A helical binder at this site faces a mixed chemical problem: it must cover a stretch of β-sheet where aliphatic and aromatic side chains lie among histidines, charged residues and exposed backbone groups. The target was a DUF504 domain-containing protein from Flavobacteriia, and the starting design was a 63-residue minibinder. All structures, and all verdicts on whether a mutation strengthened, weakened or maintained binding, were computed rather than measured.

Target sequence: MDTTNFVQIEKEEVAGLHFPKEEVLEDTDLIAIRKADVNRAISLGNLEHYKVKIYFADDSGEKVVHTTIWAVTDVAIVLKQHVLIPTHRIIKLEI

Starting binder: NEEESEEEEFFTEDQREFLKEMKEKMKELMKKAKDGDPDAREKLYLYMEVYLEIYQFFLAQAQ

Predicted starting complex, target first:
Amino acid sequence: MDTTNFVQIEKEEVAGLHFPKEEVLEDTDLIAIRKADVNRAISLGNLEHYKVKIYFADDSGEKVVHTTIWAVTDVAIVLKQHVLIPTHRIIKLEI
Amino acid sequence: NEEESEEEEFFTEDQREFLKEMKEKMKELMKKAKDGDPDAREKLYLYMEVYLEIYQFFLAQAQ
Repeated sequence: MDTTNFVQIEKEEVAGLHFPKEEVLEDTDLIAIRKADVNRAISLGNLEHYKVKIYFADDSGEKVVHTTIWAVTDVAIVLKQHVLIPTHRIIKLEI
Repeated sequence: NEEESEEEEFFTEDQREFLKEMKEKMKELMKKAKDGDPDAREKLYLYMEVYLEIYQFFLAQAQ
């Protein structure tokens, strides 16, 4: 997967983004891999101690944030208390 | 209310601040959804699901 064209933004900019309802990944195998990566991030612990790259797409295009993760749930990654990236818009996690 | 009292007894300050900020955001989204904003309605569902999952996680840590 080529991620060189992703626009890097800061976590504070994520709160203003609009995320479409549509799943960003078309391949069910890729969706399963993303789910496994999310579960691995949960099990590794210490996410607040190091930055991870989160590749995702909102309604305007492909973006990446490089930041710490506050929490991970089945439906979203939480970057700070009310700043979320929905899981169905996540393309790839680089831990 | 009882939920707020339980939060003070079981949760850390950071956990309580998270729950407070999430509830405030959900109130904001509820107002926008009442005004007919379909994006706000969808975000509200997402925030509600995250809130419930995180709340259960915080309760498990309090054991």

Each round mutated the reference, the best binder up to that point.

Round 1 put leucine in place of Phe10 and methionine in place of Glu53, and predicted affinity was lower. No reliable pose emerged. Phe10, in helix 1, had no steady contact, whereas Glu53, in helix 3, had touched target Thr73 and hydrogen-bonded to the Asp74 backbone, making position 53 the likelier cause.

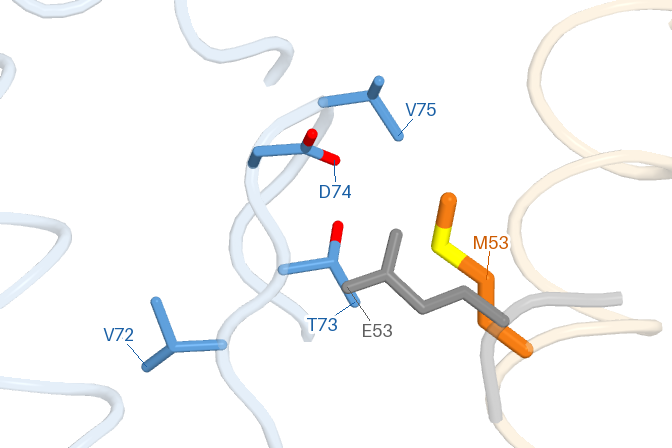
Methionine in place of Glu53 near target Thr73 and Asp74, with the old side chain gray, the new one orange and target residues blue. In every panel, a dashed line is a polar contact in that particular model; the discussion ignores those that don't recur across predictions.

Leucine in place of Lys43 with alanine in place of Leu46 was computed to be unfavorable in round 2. The pose was uncertain, but leucine cannot reproduce the lysine's hydrogen bond to the target's Leu17 backbone, and alanine probably left target Val75, Leu84 and Pro86 less covered.

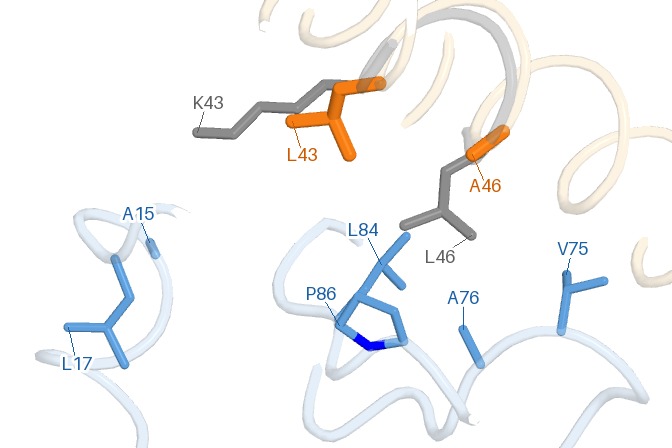
Leucine in place of Lys43 and alanine in place of Leu46, overlaid on the reference pose near target Leu17, Val75, Leu84 and Pro86.

In round 3, asparagine in place of Val50 and methionine in place of Phe58 gave much lower predicted affinity. The original residues had rested against target Leu84 and Trp70, respectively. An amide may be costly beside leucine, though no dependable structure was available to check this.

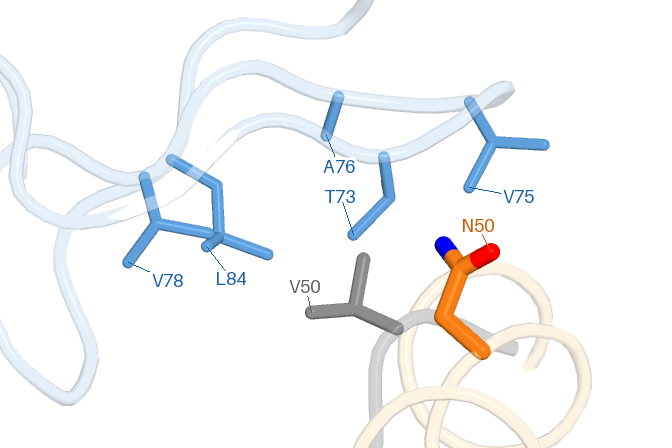
Asparagine in place of Val50, overlaid on the reference pose near target Val75, Val78 and Leu84.

Round 4, tyrosine in place of Phe18 and arginine in place of Leu46, was computed to be unfavorable. The variant could not be placed reliably. Phe18, in helix 2, had met target Trp70, Val78 and Gln81, so both mutations plausibly brought polar groups onto largely nonpolar surfaces.

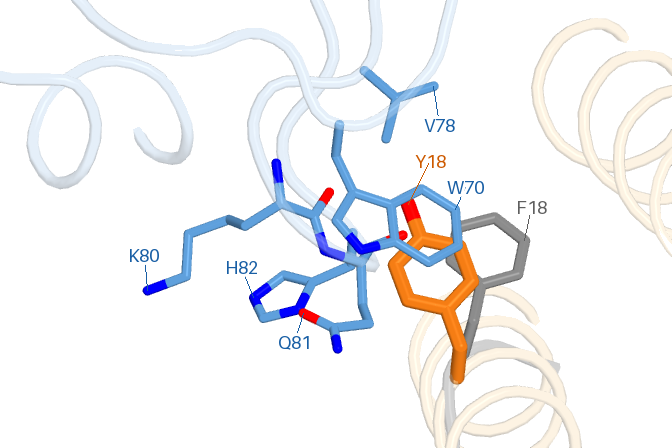
Tyrosine in place of Phe18, overlaid on the reference pose near target Trp70, Val78 and Gln81.

With methionine in place of Glu21 and glutamine in place of Glu53, predicted affinity was higher in round 5, and this variant became the reference. Gln53 stayed against target Thr73 and hydrogen-bonded to Asp74, presumably relieving repulsion between carboxylates. Binder positions 21 and 18 exchanged target Gln81 for His82, and Leu46 reached target Ala76. Either mutation may have supplied the gain.

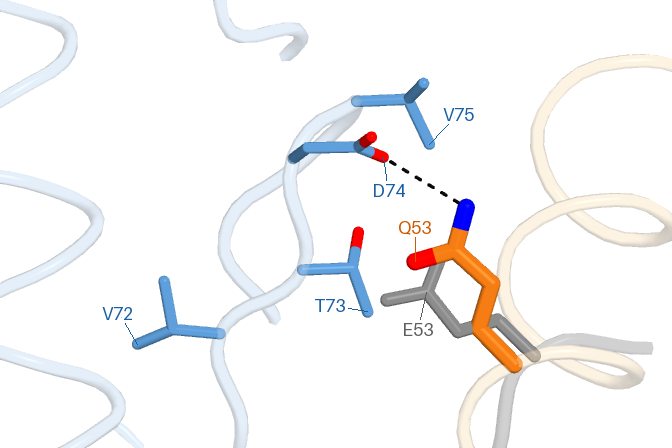
Glutamine in place of Glu53 near target Thr73 and Asp74.

Round 6 tried arginine in place of Lys43 and aspartate in place of Glu49, which lowered predicted affinity. Arg43 lost the lysine's hydrogen bonds to the target backbone at Ala15 and Leu17. Asp49 remained on target Val75 and close to Asp74, so shortening the acid apparently did not relieve that repulsion.

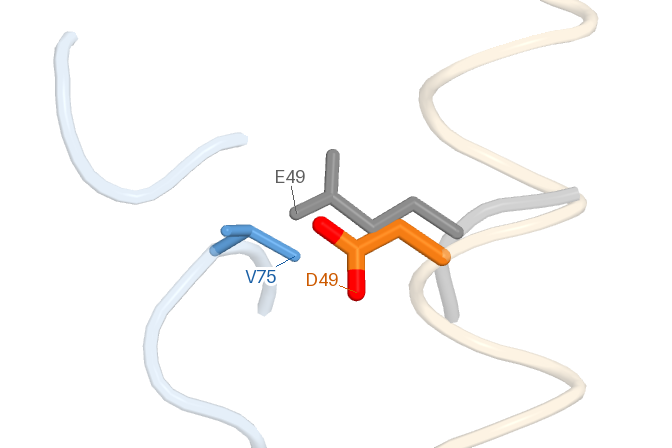
Aspartate in place of Glu49 beside target Val75.

Glutamine in place of Asp39 and asparagine in place of Gln53 were computed to be strongly unfavorable in round 7. The replaced residues had hydrogen-bonded to target His18 and Asp74, respectively. Those bonds may depend on side-chain length, although the new pose was unresolved.

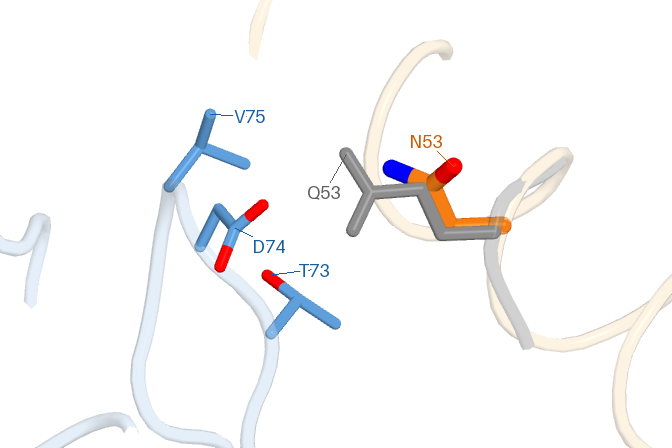
Asparagine in place of Gln53 near target Thr73, Asp74 and Val75.

In round 8, phenylalanine in place of Leu46 and glutamate in place of Tyr47 sharply lowered predicted affinity. No trustworthy pose was found. Tyr47 had bonded to the target's His82 backbone while lying against Leu84; charge there, extra bulk at position 46, or both probably disrupted the fit.

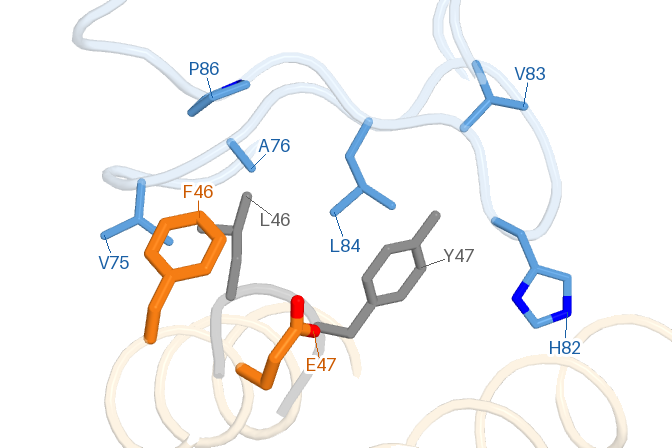
Phenylalanine in place of Leu46 and glutamate in place of Tyr47 near target His82, Leu84 and Pro86.

Round 9 introduced glycine in place of Met21 and arginine in place of Phe57; predicted affinity was much higher, and both joined the reference. Phe57 had made no steady contact, but Arg57 lay against target Ile42 and Thr73 and hydrogen-bonded to the Val72 backbone, a role suited to its long stem and donor-rich tip. Gly21 only grazed target His82, perhaps making room for the new bond between that histidine and the binder's Phe18 backbone. The two contributions were not separated.

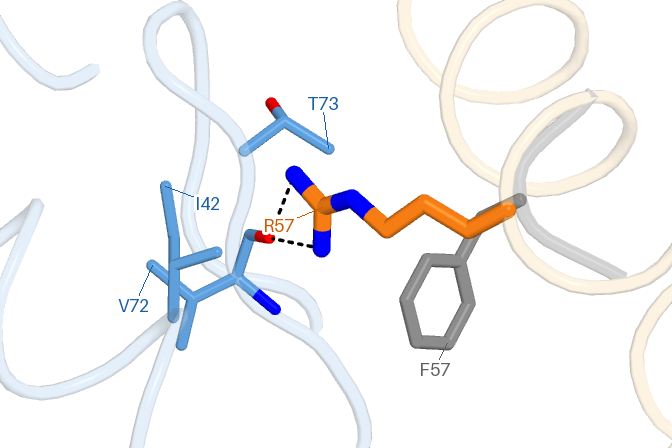
Arginine in place of Phe57 near target Ile42, Val72 and Thr73.

Leucine in place of Phe10 with glutamine in place of Lys34 left predicted affinity about the same in round 10, and the reference stood. Neither position engaged the target before or after, though binder Asp39 lost its packing on target His18. This tolerance suggested again that methionine had caused the loss in round 1.

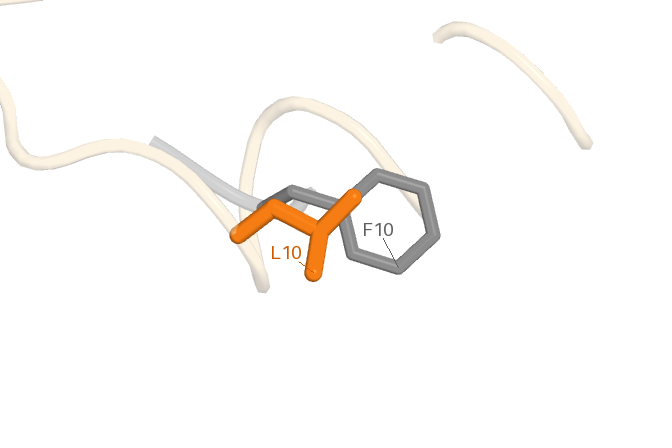
Leucine in place of Phe10, with no target residue near enough to draw.

Round 11, histidine in place of Gly21 and tryptophan in place of Glu42, was computed to be unfavorable. His21 bonded to target His82, and Trp42 spread over target Phe19, Pro20, Lys21 and His88. However, the salt bridge to Lys21 vanished, the binder shifted, and its Phe18 lost target Val78 and the backbone bond to His82. The new contacts apparently did not repay these losses.

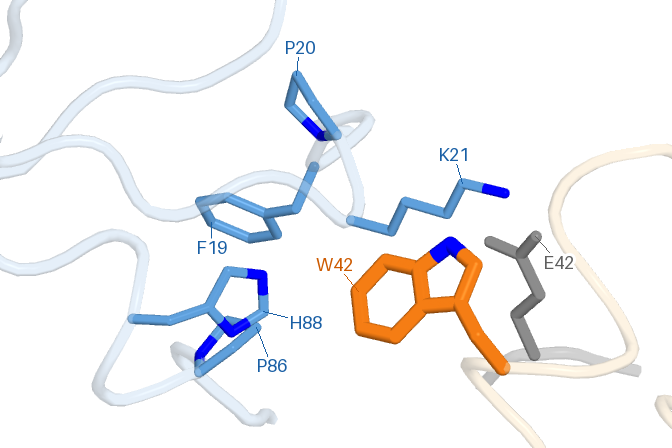
Tryptophan in place of Glu42 near target Phe19, Pro20, Lys21 and His88.

With glycine in place of Glu49 and histidine in place of Val50, predicted affinity fell steeply in round 12. The binder's placement was uncertain. Val50 had lightly brushed target Thr73, Val75, Ala76, Val78 and Leu84, a space probably too tight and nonpolar for histidine, while glycine may have loosened helix 3.

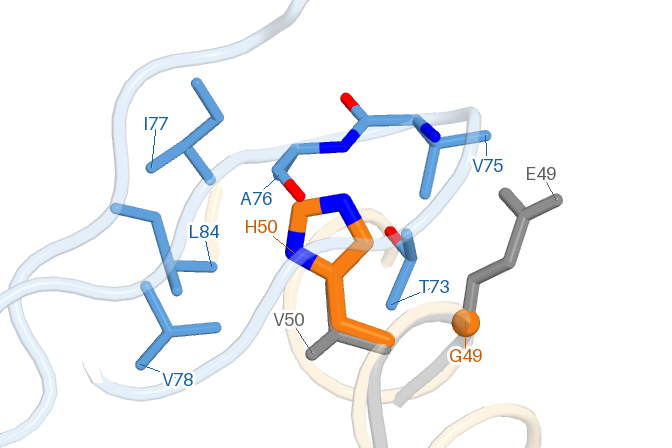
Glycine in place of Glu49 and histidine in place of Val50, overlaid on the reference pose near target Val75, Val78 and Leu84.

In round 13, asparagine in place of Asp39 and arginine in place of Leu52 were computed to be roughly neutral and were not kept. Asn39 preserved the hydrogen bond and packing with target His18, suggesting that this contact needs no charge. Position 52 stayed clear of the target.

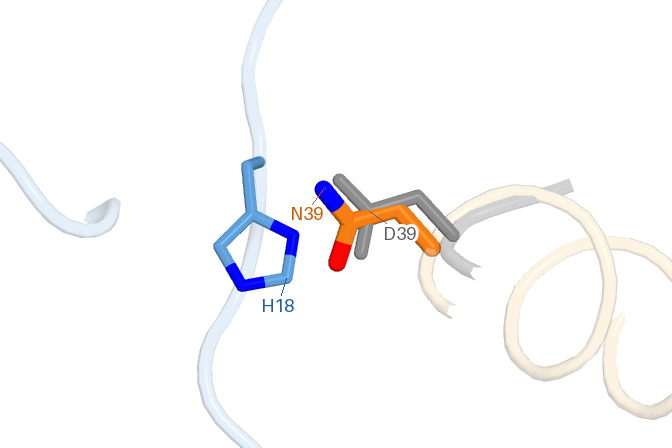
Asparagine in place of Asp39 beside target His18.

Round 14 paired phenylalanine in place of Leu46 with alanine in place of Val50, and predicted affinity was much lower. The ring reached target His88 but gave up Ala76 and Leu84, while Ala50 no longer reached target Ala76 or Val78. A larger residue beside a smaller one seemingly could not recreate the aliphatic fit.

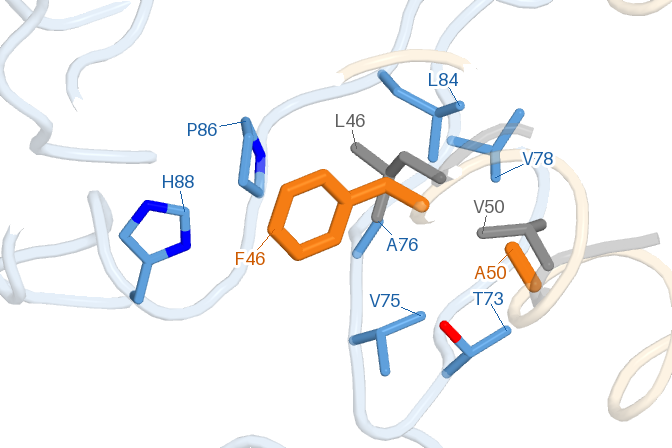
Phenylalanine in place of Leu46 and alanine in place of Val50 near target Ala76, Leu84 and His88.

Asparagine in place of Phe18 with tyrosine in place of Gly21 was computed to be highly unfavorable in round 15. Both new residues contacted target His82, but the phenylalanine's cover over target Trp70, Ala71 and Val78 was gone. Hydrogen bonding by Asn18 was probably poor compensation for that buried surface.

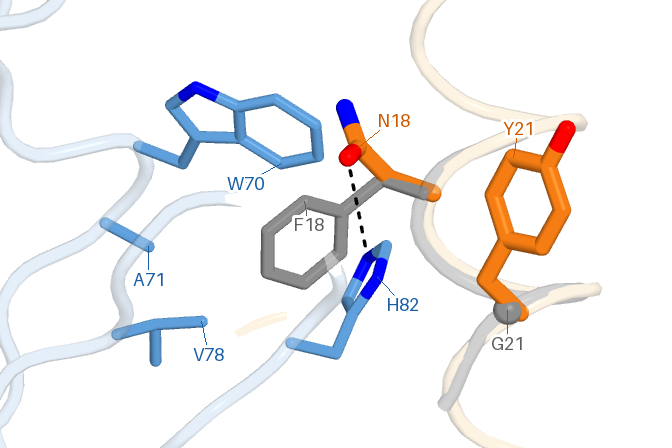
Asparagine in place of Phe18 and tyrosine in place of Gly21 near target Trp70, Val78 and His82.

For round 16, asparagine in place of Tyr47 and leucine in place of Arg57 gave far lower predicted affinity. Asn47 still touched target Leu84 but lost His82, and Leu57 found no steady partner. Bonds to the target backbone at His82 and Val72 disappeared together, a likely source of the drop.

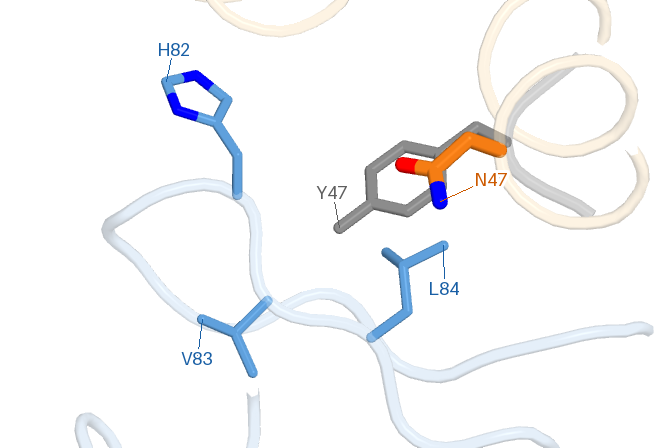
Asparagine in place of Tyr47 near target His82, Val83 and Leu84.

Round 17 put methionine in place of Gln53 and isoleucine in place of Arg57, a pair computed to be strongly unfavorable. Met53 lay on target Thr73 and Val75 without bonding to Asp74, and Ile57 kept none of the arginine's contacts. Nonpolar side chains appeared ill suited to the hydrogen-bond acceptors here.

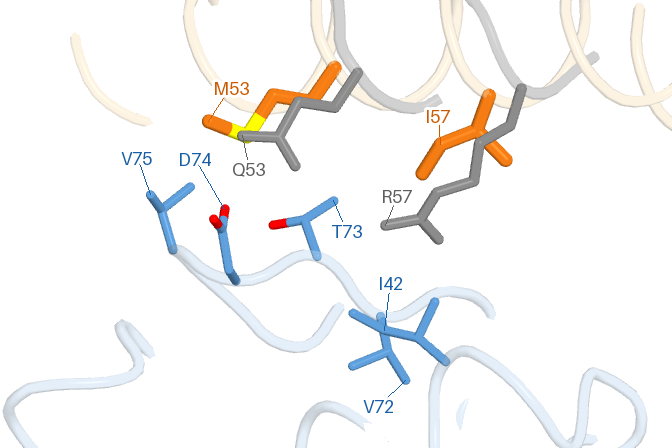
Methionine in place of Gln53 and isoleucine in place of Arg57 near target Ile42, Val72 and Asp74.

Tryptophan in place of Leu46 and leucine in place of Tyr47 lowered predicted affinity greatly in round 18. Trp46 bonded to the target's Val75 backbone, but Leu47 lost target His82 and only skimmed Leu84. The binder moved, perhaps to accommodate the indole, and its Phe18 and Asp39 lost their hydrogen bonds to the target.

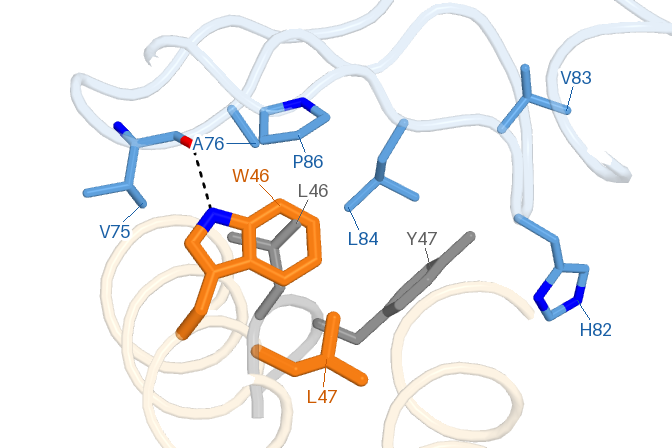
Tryptophan in place of Leu46 and leucine in place of Tyr47 near target Val75, His82 and Leu84.

In round 19, tryptophan in place of Tyr47 and histidine in place of Ile54 were computed to be very unfavorable. Trp47 covered target Val78, His82 and Leu84 but lacked the tyrosine's bond to the backbone, while His54 kept target Ala71 and lost Thr73. Either loss could have contributed.

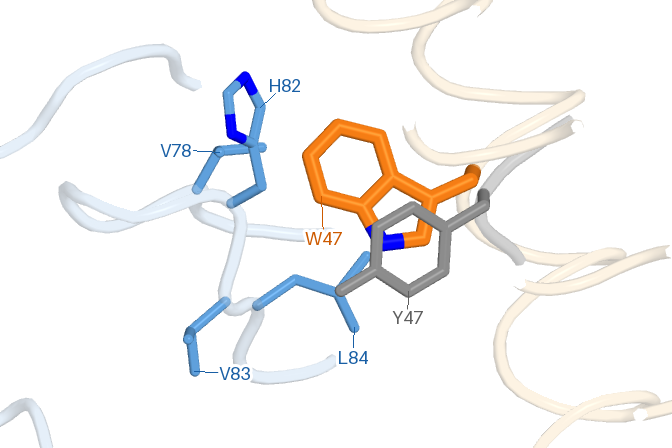
Tryptophan in place of Tyr47 near target Val78, His82 and Leu84.

The best design overall came from round 9, with predicted affinity much higher than at the start and a confidently modelled interface. It carried glycine in place of Glu21, glutamine in place of Glu53 and arginine in place of Phe57.

Final binder: NEEESEEEEFFTEDQREFLKGMKEKMKELMKKAKDGDPDAREKLYLYMEVYLQIYQRFLAQAQ

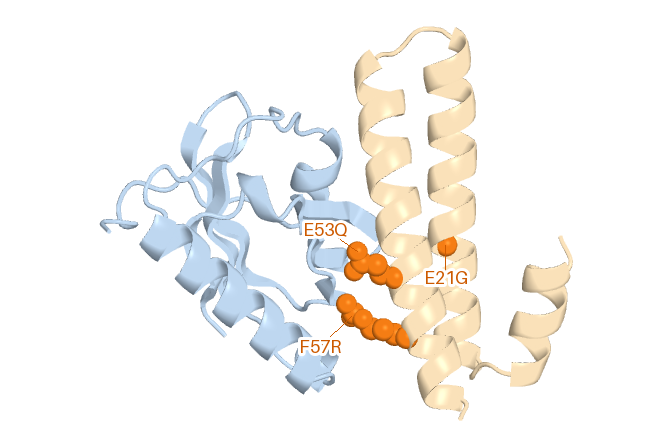
The final complex, with the target pale blue, the binder pale orange and side chains that differ from the start as orange spheres.

The predictions favored a closely fitted nonpolar center surrounded by hydrogen bonds, although paired mutations left each residue's share an inference. At the center, they favored phenylalanine at binder position 18 over target Trp70 and Val78, leucine at 46 over target Val75, Ala76, Leu84 and Pro86, and aliphatic residues at 50 and 54. Around it, they favored tyrosine at 47 for the target's His82 backbone, neutral glutamine at 53 for Asp74 and arginine at 57 for the Val72 backbone, with glycine at 21. The binder's Glu42 salt bridge and Lys43 hydrogen bond also appeared worth keeping, while position 39 accepted aspartate or asparagine. The predictions disfavored variants with aromatic bulk at 46, polar residues at 18, 50 or 54, nonpolar residues at 53 or 57, or any tested replacement for Tyr47.